Designing a minibinder against a DUF1801 protein

The target is a DUF1801 domain-containing protein from a Chloroflexota bacterium. Its site spans helices, strands and loops, mixing lysines and arginines with nonpolar side chains.

Target sequence: MADPQQLAQVFLDLRAILQKYGTKLGVSVDKSDQYVLQPPDVPELHKMGFFAGLQVRKNYVSFHLAPVYVDPTLLEEISPTLKKRMQGKSCFNFAKVDAALFAEMDELTARSLERFSRQRP

The binder has 64 residues, forming two helices joined by a long loop.

Starting sequence: SLKEKADKLQKLMEAYEDLFEALYGDIYDDDEPVPPPSNNPELEKLQKQIDATMKQIYAYIMNQ

Backbone model:
């Protein structure tokens, strides 16, 4: 059973990753338990309705990253440990603070935005 | 319409997240692999519906 104070810290640490893009992409939800970035203006992502989103759940924080659904090759370089945290095709779950995994998420998020920015004419 | 399919996609994704939490949320453990959708028929059905809806959205976009 997860520690609520640790879940709050997990949320804050992951939110810091996404907040770097808030001005560029726009923030559609900014609550104490949810943070969602709008998608870039790329058809594949625009129709999903978000770029990335965080949601505090009962015992974990979910980190949704829409680009990895659209282009699974983004996942080729992630560690086996991070891959084990995946729920479905675009979500990563965390119950504990893990600076190494959060650094991987930071890098993956940056690659995801770069990949879809290059598709613009 | 495209709006109807986008709304459907959002509802299916929310349903998937809610069902996953209902099934596994109380026993969630970072040290264990996340159960795949194939371990539960209803999650697997939702994943297939999400994939099919996304495919329909792409078909609408490509046929303009």

All structures and outcomes here are computed, so each verdict reflects a predicted interface score and not a measured affinity. Each trial modifies the reference, the best design so far, and is compared with it. Residues belong to the binder unless assigned to the target.

What do L2Q and I61Q, near the binder's two ends, do to the starting design?

Prediction: The score is about unchanged, and neither is kept. Q2 lies against target K47 as leucine did. Q61 only grazes target P43 and K47, while D51 gains a backbone hydrogen bond to target Y69.

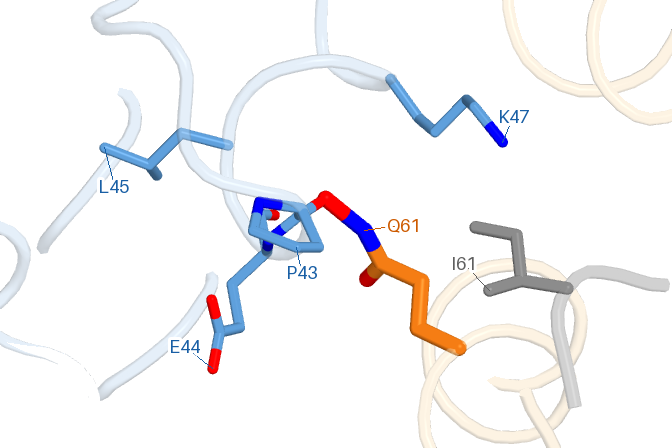
I61Q is shown with target P43, E44, L45 and K47, the old side chain gray, the new one orange and target residues blue. Throughout, dashed lines are the polar contacts of just the one model drawn; the description keeps to bonds found in a majority of the models.

How does the design fare with E21L in the first helix and V34A in the loop?

Prediction: It is far inferior by the score and is discarded. In the reference, E21 forms a salt bridge with target R57 and hydrogen-bonds to the backbone of target K58, while V34 rests against target R85, M86 and Q87. The variant cannot be placed reliably; losing either the charge or the bulk could be responsible.

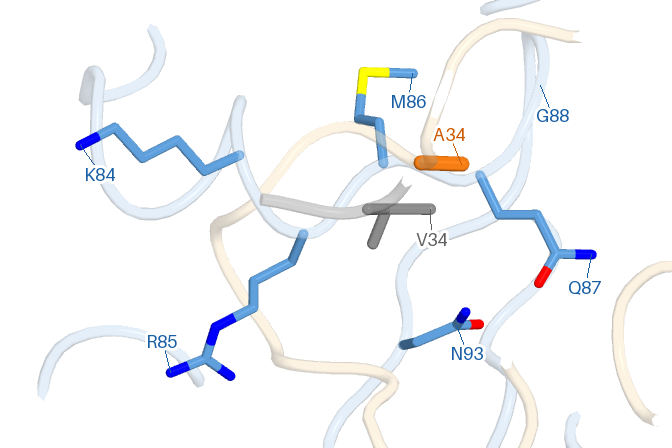
V34A is overlaid on the reference pose beside target K84, R85, M86, Q87, G88 and N93.

What follows from the loop replacements G25Y and D30Q?

Prediction: Predicted affinity falls, so the reference stands. The G25 backbone hydrogen-bonds to target N59, and D30 pairs with target R85 while bonding to the backbone of target A95 and K96. The variant's placement is uncertain, but neutral glutamine cannot form a salt bridge, and tyrosine may fit poorly in place of glycine.

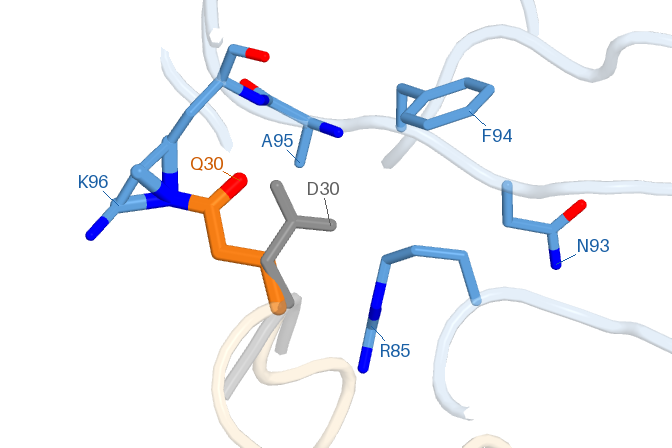
D30Q appears with target R85, N93, F94, A95 and K96.

Do E32K in the loop and T53I in the second helix make a difference?

Prediction: They are predicted to be tolerated, with no clear gain, and are not retained. Neither position steadily touches the target before or after, although I61 loses its contact with target K47.

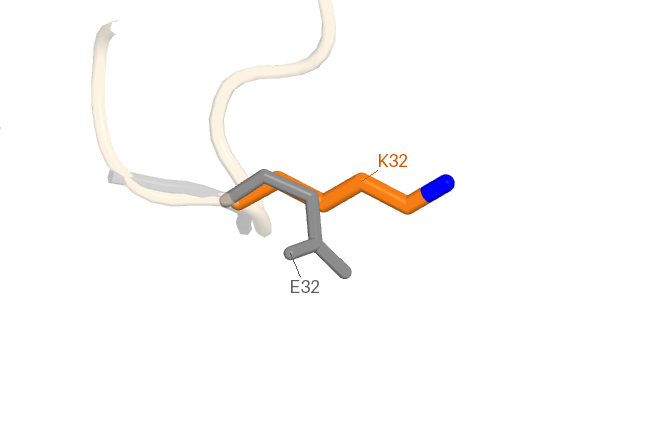
E32K is shown with no target residue near enough to draw.

What happens with D26E in the loop and Y58K in the second helix?

Prediction: The pair is predicted to stabilize the complex and enters the reference. E26 keeps the salt bridge to target K58 and now lies against it, perhaps thanks to its longer reach, while its backbone bonds to target N59. Binder position 58 trades contact with target E44 for a hydrogen bond to the backbone of target V70. I61 leaves target K47, but A6 meets it and Q10 engages target K47 and M48.

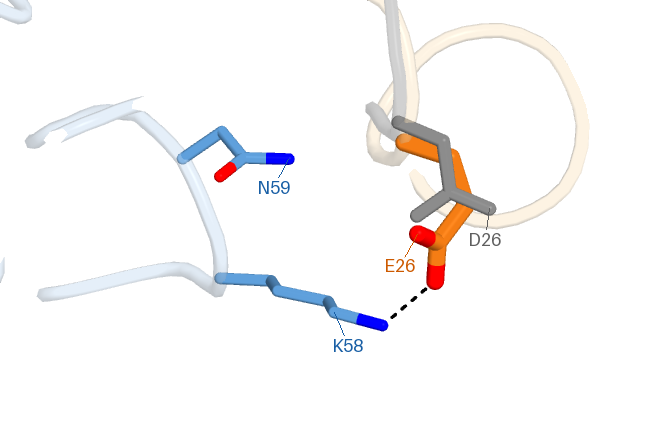
D26E is drawn beside target K58 and N59.

How do V34L and N39A, both in the loop, compare with this reference?

Prediction: The variant is superior by the score, and both are carried forward. L34 loses a backbone hydrogen bond to target K84 but extends its contacts from target R85, M86 and Q87 to N93, which may help. Position 39 stays out of steady contact, while E21 gains contact with target Y60.

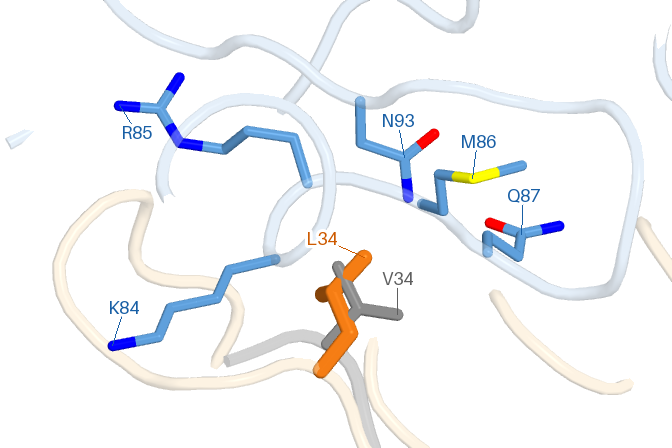
V34L is shown among target K84, R85, M86, Q87 and N93.

What is the effect of L2I in the first helix with Y60W in the second?

Prediction: Predicted affinity rises, making this the reference. I2 preserves the contact with target K47, and W60 brushes that lysine where tyrosine had no steady partner. Q10 adds a hydrogen bond to the backbone of target M48. These modest shifts do not reveal which replacement matters.

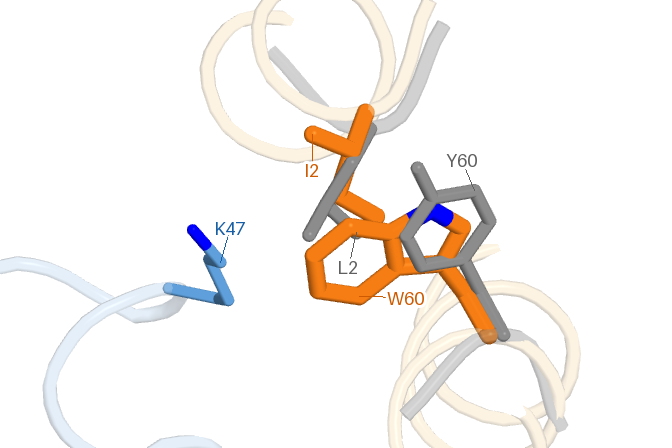
L2I and Y60W appear with target K47.

What comes of D31N in the loop and I50M in the second helix?

Prediction: Predicted affinity holds roughly level, and the reference stays. Position 31 gives up a salt bridge with target K96. M50 lies against target Y69 as isoleucine did and adds a backbone hydrogen bond to it, as does D51. Gains and losses may cancel.

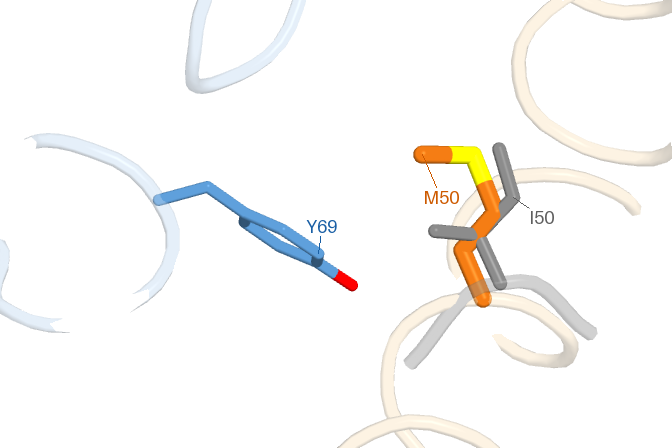
I50M is drawn next to target Y69.

What if I50M is paired with the loop replacement L34N?

Prediction: This combination is predicted to be advantageous, and both are adopted. N34 exchanges some of leucine's nonpolar contact for hydrogen bonds to the backbone of target R85 and M86, and P33 now meets target K84. M50 engages target Y69 as in the previous trial. An amide plausibly suits this accessible target backbone, though neither replacement is tested alone.

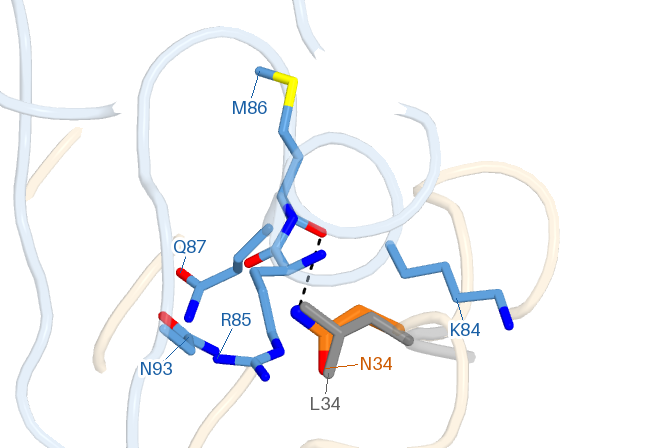
L34N is shown with target K84, R85, M86, Q87 and N93.

How does the complex respond to F20K in the first helix and P33E in the loop?

Prediction: The pair is predicted to be severely damaging and is dropped. In the reference, F20 rests on target Q87 and P33 on target K84. No dependable arrangement emerges for the variant. Lysine may be unwelcome near this positively charged surface, and removing proline may loosen the loop.

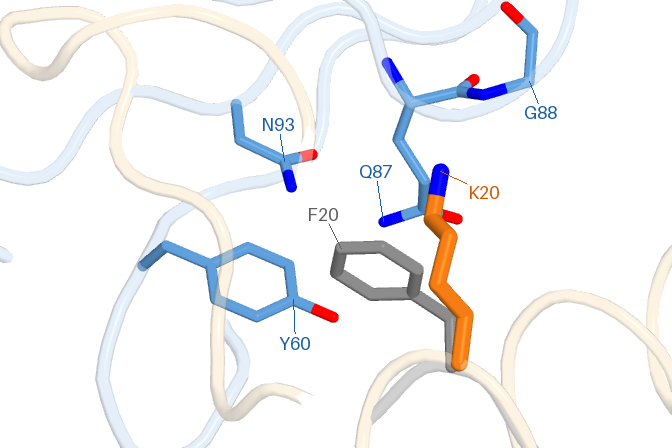
F20K is overlaid on the reference pose near target Y60, Q87, G88 and N93.

What results from E17S and I61A, which shorten a side chain in each helix?

Prediction: The design is superior by the score and becomes the reference. S17 hydrogen-bonds to target Q87, giving up glutamate's salt bridge with target R57 and bonds to target S62 and H64. A61 still touches target E44, W60 takes over contact with target P43, and E21 meets target Y60. The contacts do not readily explain the gain.

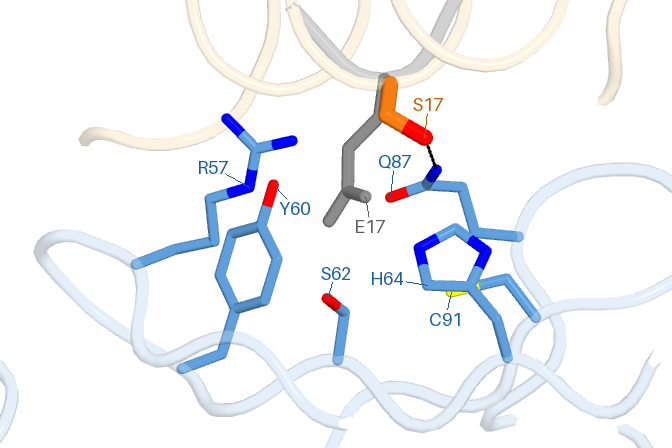
E17S appears with target R57, Y60, S62, H64, Q87 and C91.

Where do M54R and A61Y, both in the second helix, leave the design?

Prediction: They are predicted to destabilize the complex and are set aside. M54 nestles against target M48, Y69 and V70, whereas arginine retains only the tyrosine contact, suggesting that charge suits this nonpolar patch poorly. Y61 adds contact with target P43, but Q10 and M13 no longer lie against target M48.

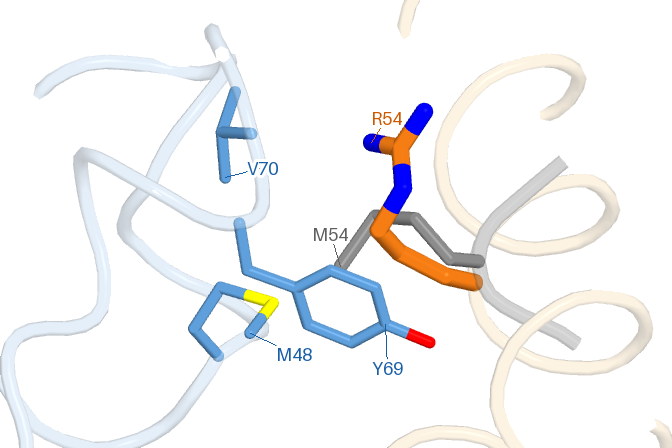
M54R is drawn with target M48, Y69 and V70.

How do L9M in the first helix and Q47I in the second perform?

Prediction: Predicted affinity falls sharply, and neither is kept. In the reference, L9 only skims target M48 and Y69, and Q47 leans on target K89. The variant has no trustworthy placement, and these limited contacts do not explain so large a drop.

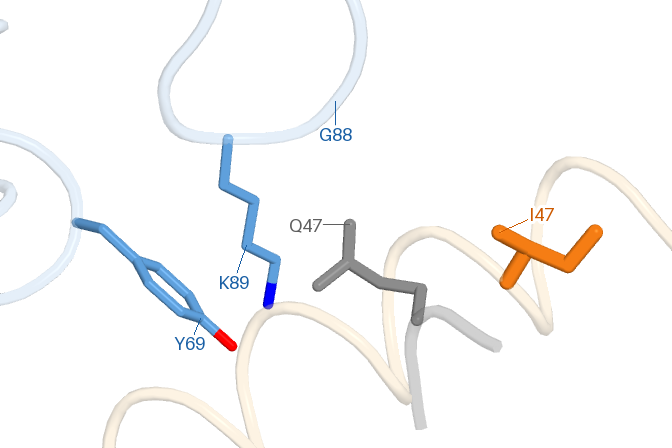
Q47I is overlaid on the reference pose beside target Y69, G88 and K89.

What about A6L in the first helix with K58E in the second?

Prediction: The variant is far inferior by the score, leaving the reference in place. L6 touches target K47 as alanine did, but E58 loses lysine's hold on target V70. Glutamate cannot donate a hydrogen bond to a backbone carbonyl, which may contribute. Q10 also loses its bonds to the backbone of target K47 and M48, possibly displaced by the larger L6.

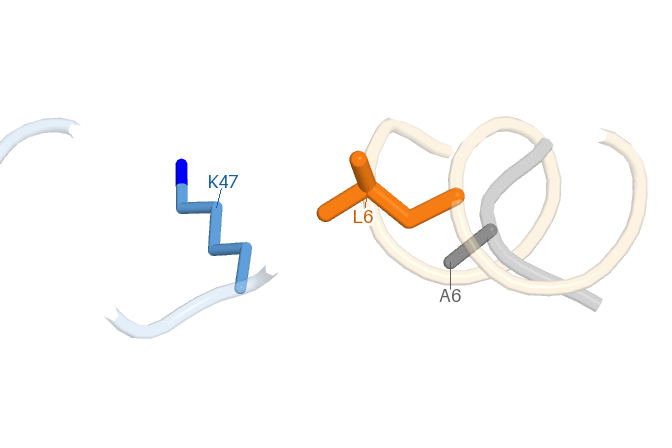
A6L is shown beside target K47.

What changes with Q10I in the first helix and G25S in the loop?

Prediction: These are predicted to be damaging and are not adopted. I10 contacts target M48 and F50 but cannot reproduce glutamine's hydrogen bonds to the backbone of target K47 and M48, a plausible cost. S25 adds a hydrogen bond to target N59, while E26 no longer lies along target K58 and I57 leaves target K47.

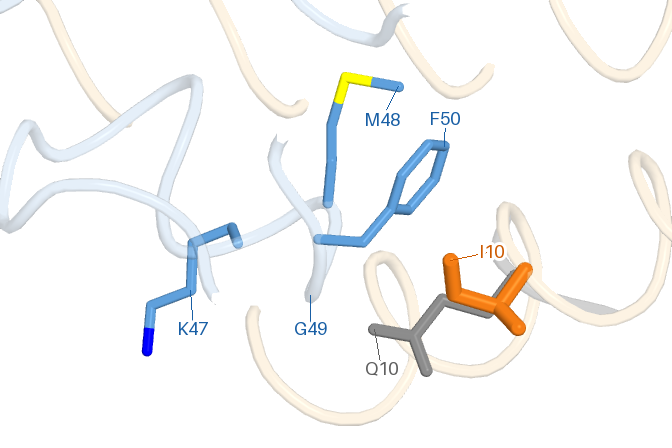
Q10I appears with target K47, M48, G49 and F50.

How do D30L in the loop and M50I in the second helix affect the complex?

Prediction: They are predicted to destabilize it greatly, so the reference stands. L30 loses the salt bridge with target R85, contact with target F94 and bonds to the backbone of target A95 and K96. I50 keeps methionine's contacts with target Y69, making the missing aspartate the likelier cause.

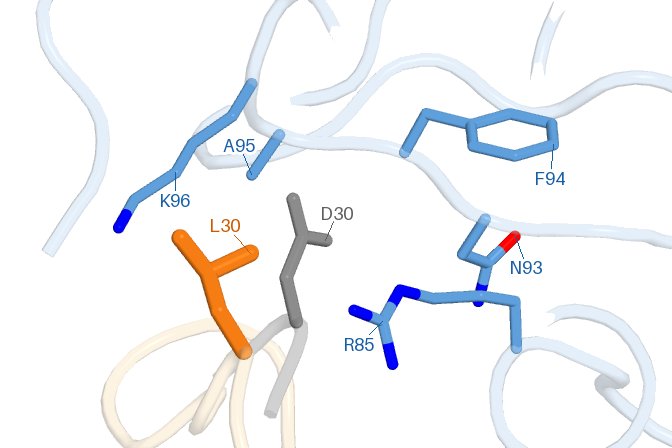
D30L is drawn with target R85, N93, F94, A95 and K96.

The best design overall is the reference formed by E17S and I61A. Far superior to the start by the score, with a confidently predicted interface, it carries L2I, E17S, D26E, V34N, N39A, I50M, Y58K, Y60W and I61A.

Final sequence: SIKEKADKLQKLMEAYSDLFEALYGEIYDDDEPNPPPSANPELEKLQKQMDATMKQIKAWAMNQ

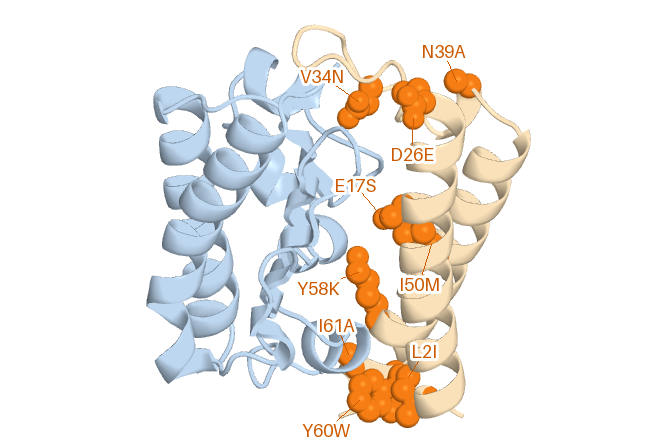
The final complex is shown with the target pale blue, the binder pale orange and side chains that differ from the start as orange spheres.

Because replacements come in pairs, preferences at single positions remain inferences. The predictions favor acidic side chains facing the target's basic ones: D18 and E21 at target R57, E26 at target K58, D30 at target R85 and D51 at target K89. Position 17, however, accepts a small serine. They also favor side chains that hydrogen-bond to the target's backbone, notably Q10, D30, N34 and binder K58.

Elsewhere, the favored design places methionines at 13, 50 and 54 across target M48, F50, Y69 and V70, with aromatic F20 against target Q87 and Y28 against target Y60, N93 and A95. The changes to avoid, by these predictions, are nonpolar side chains at 10, 21, 30 or 47, loss of the charge at 30, positive charge at 20 or 54, and negative charge at 33 or 58.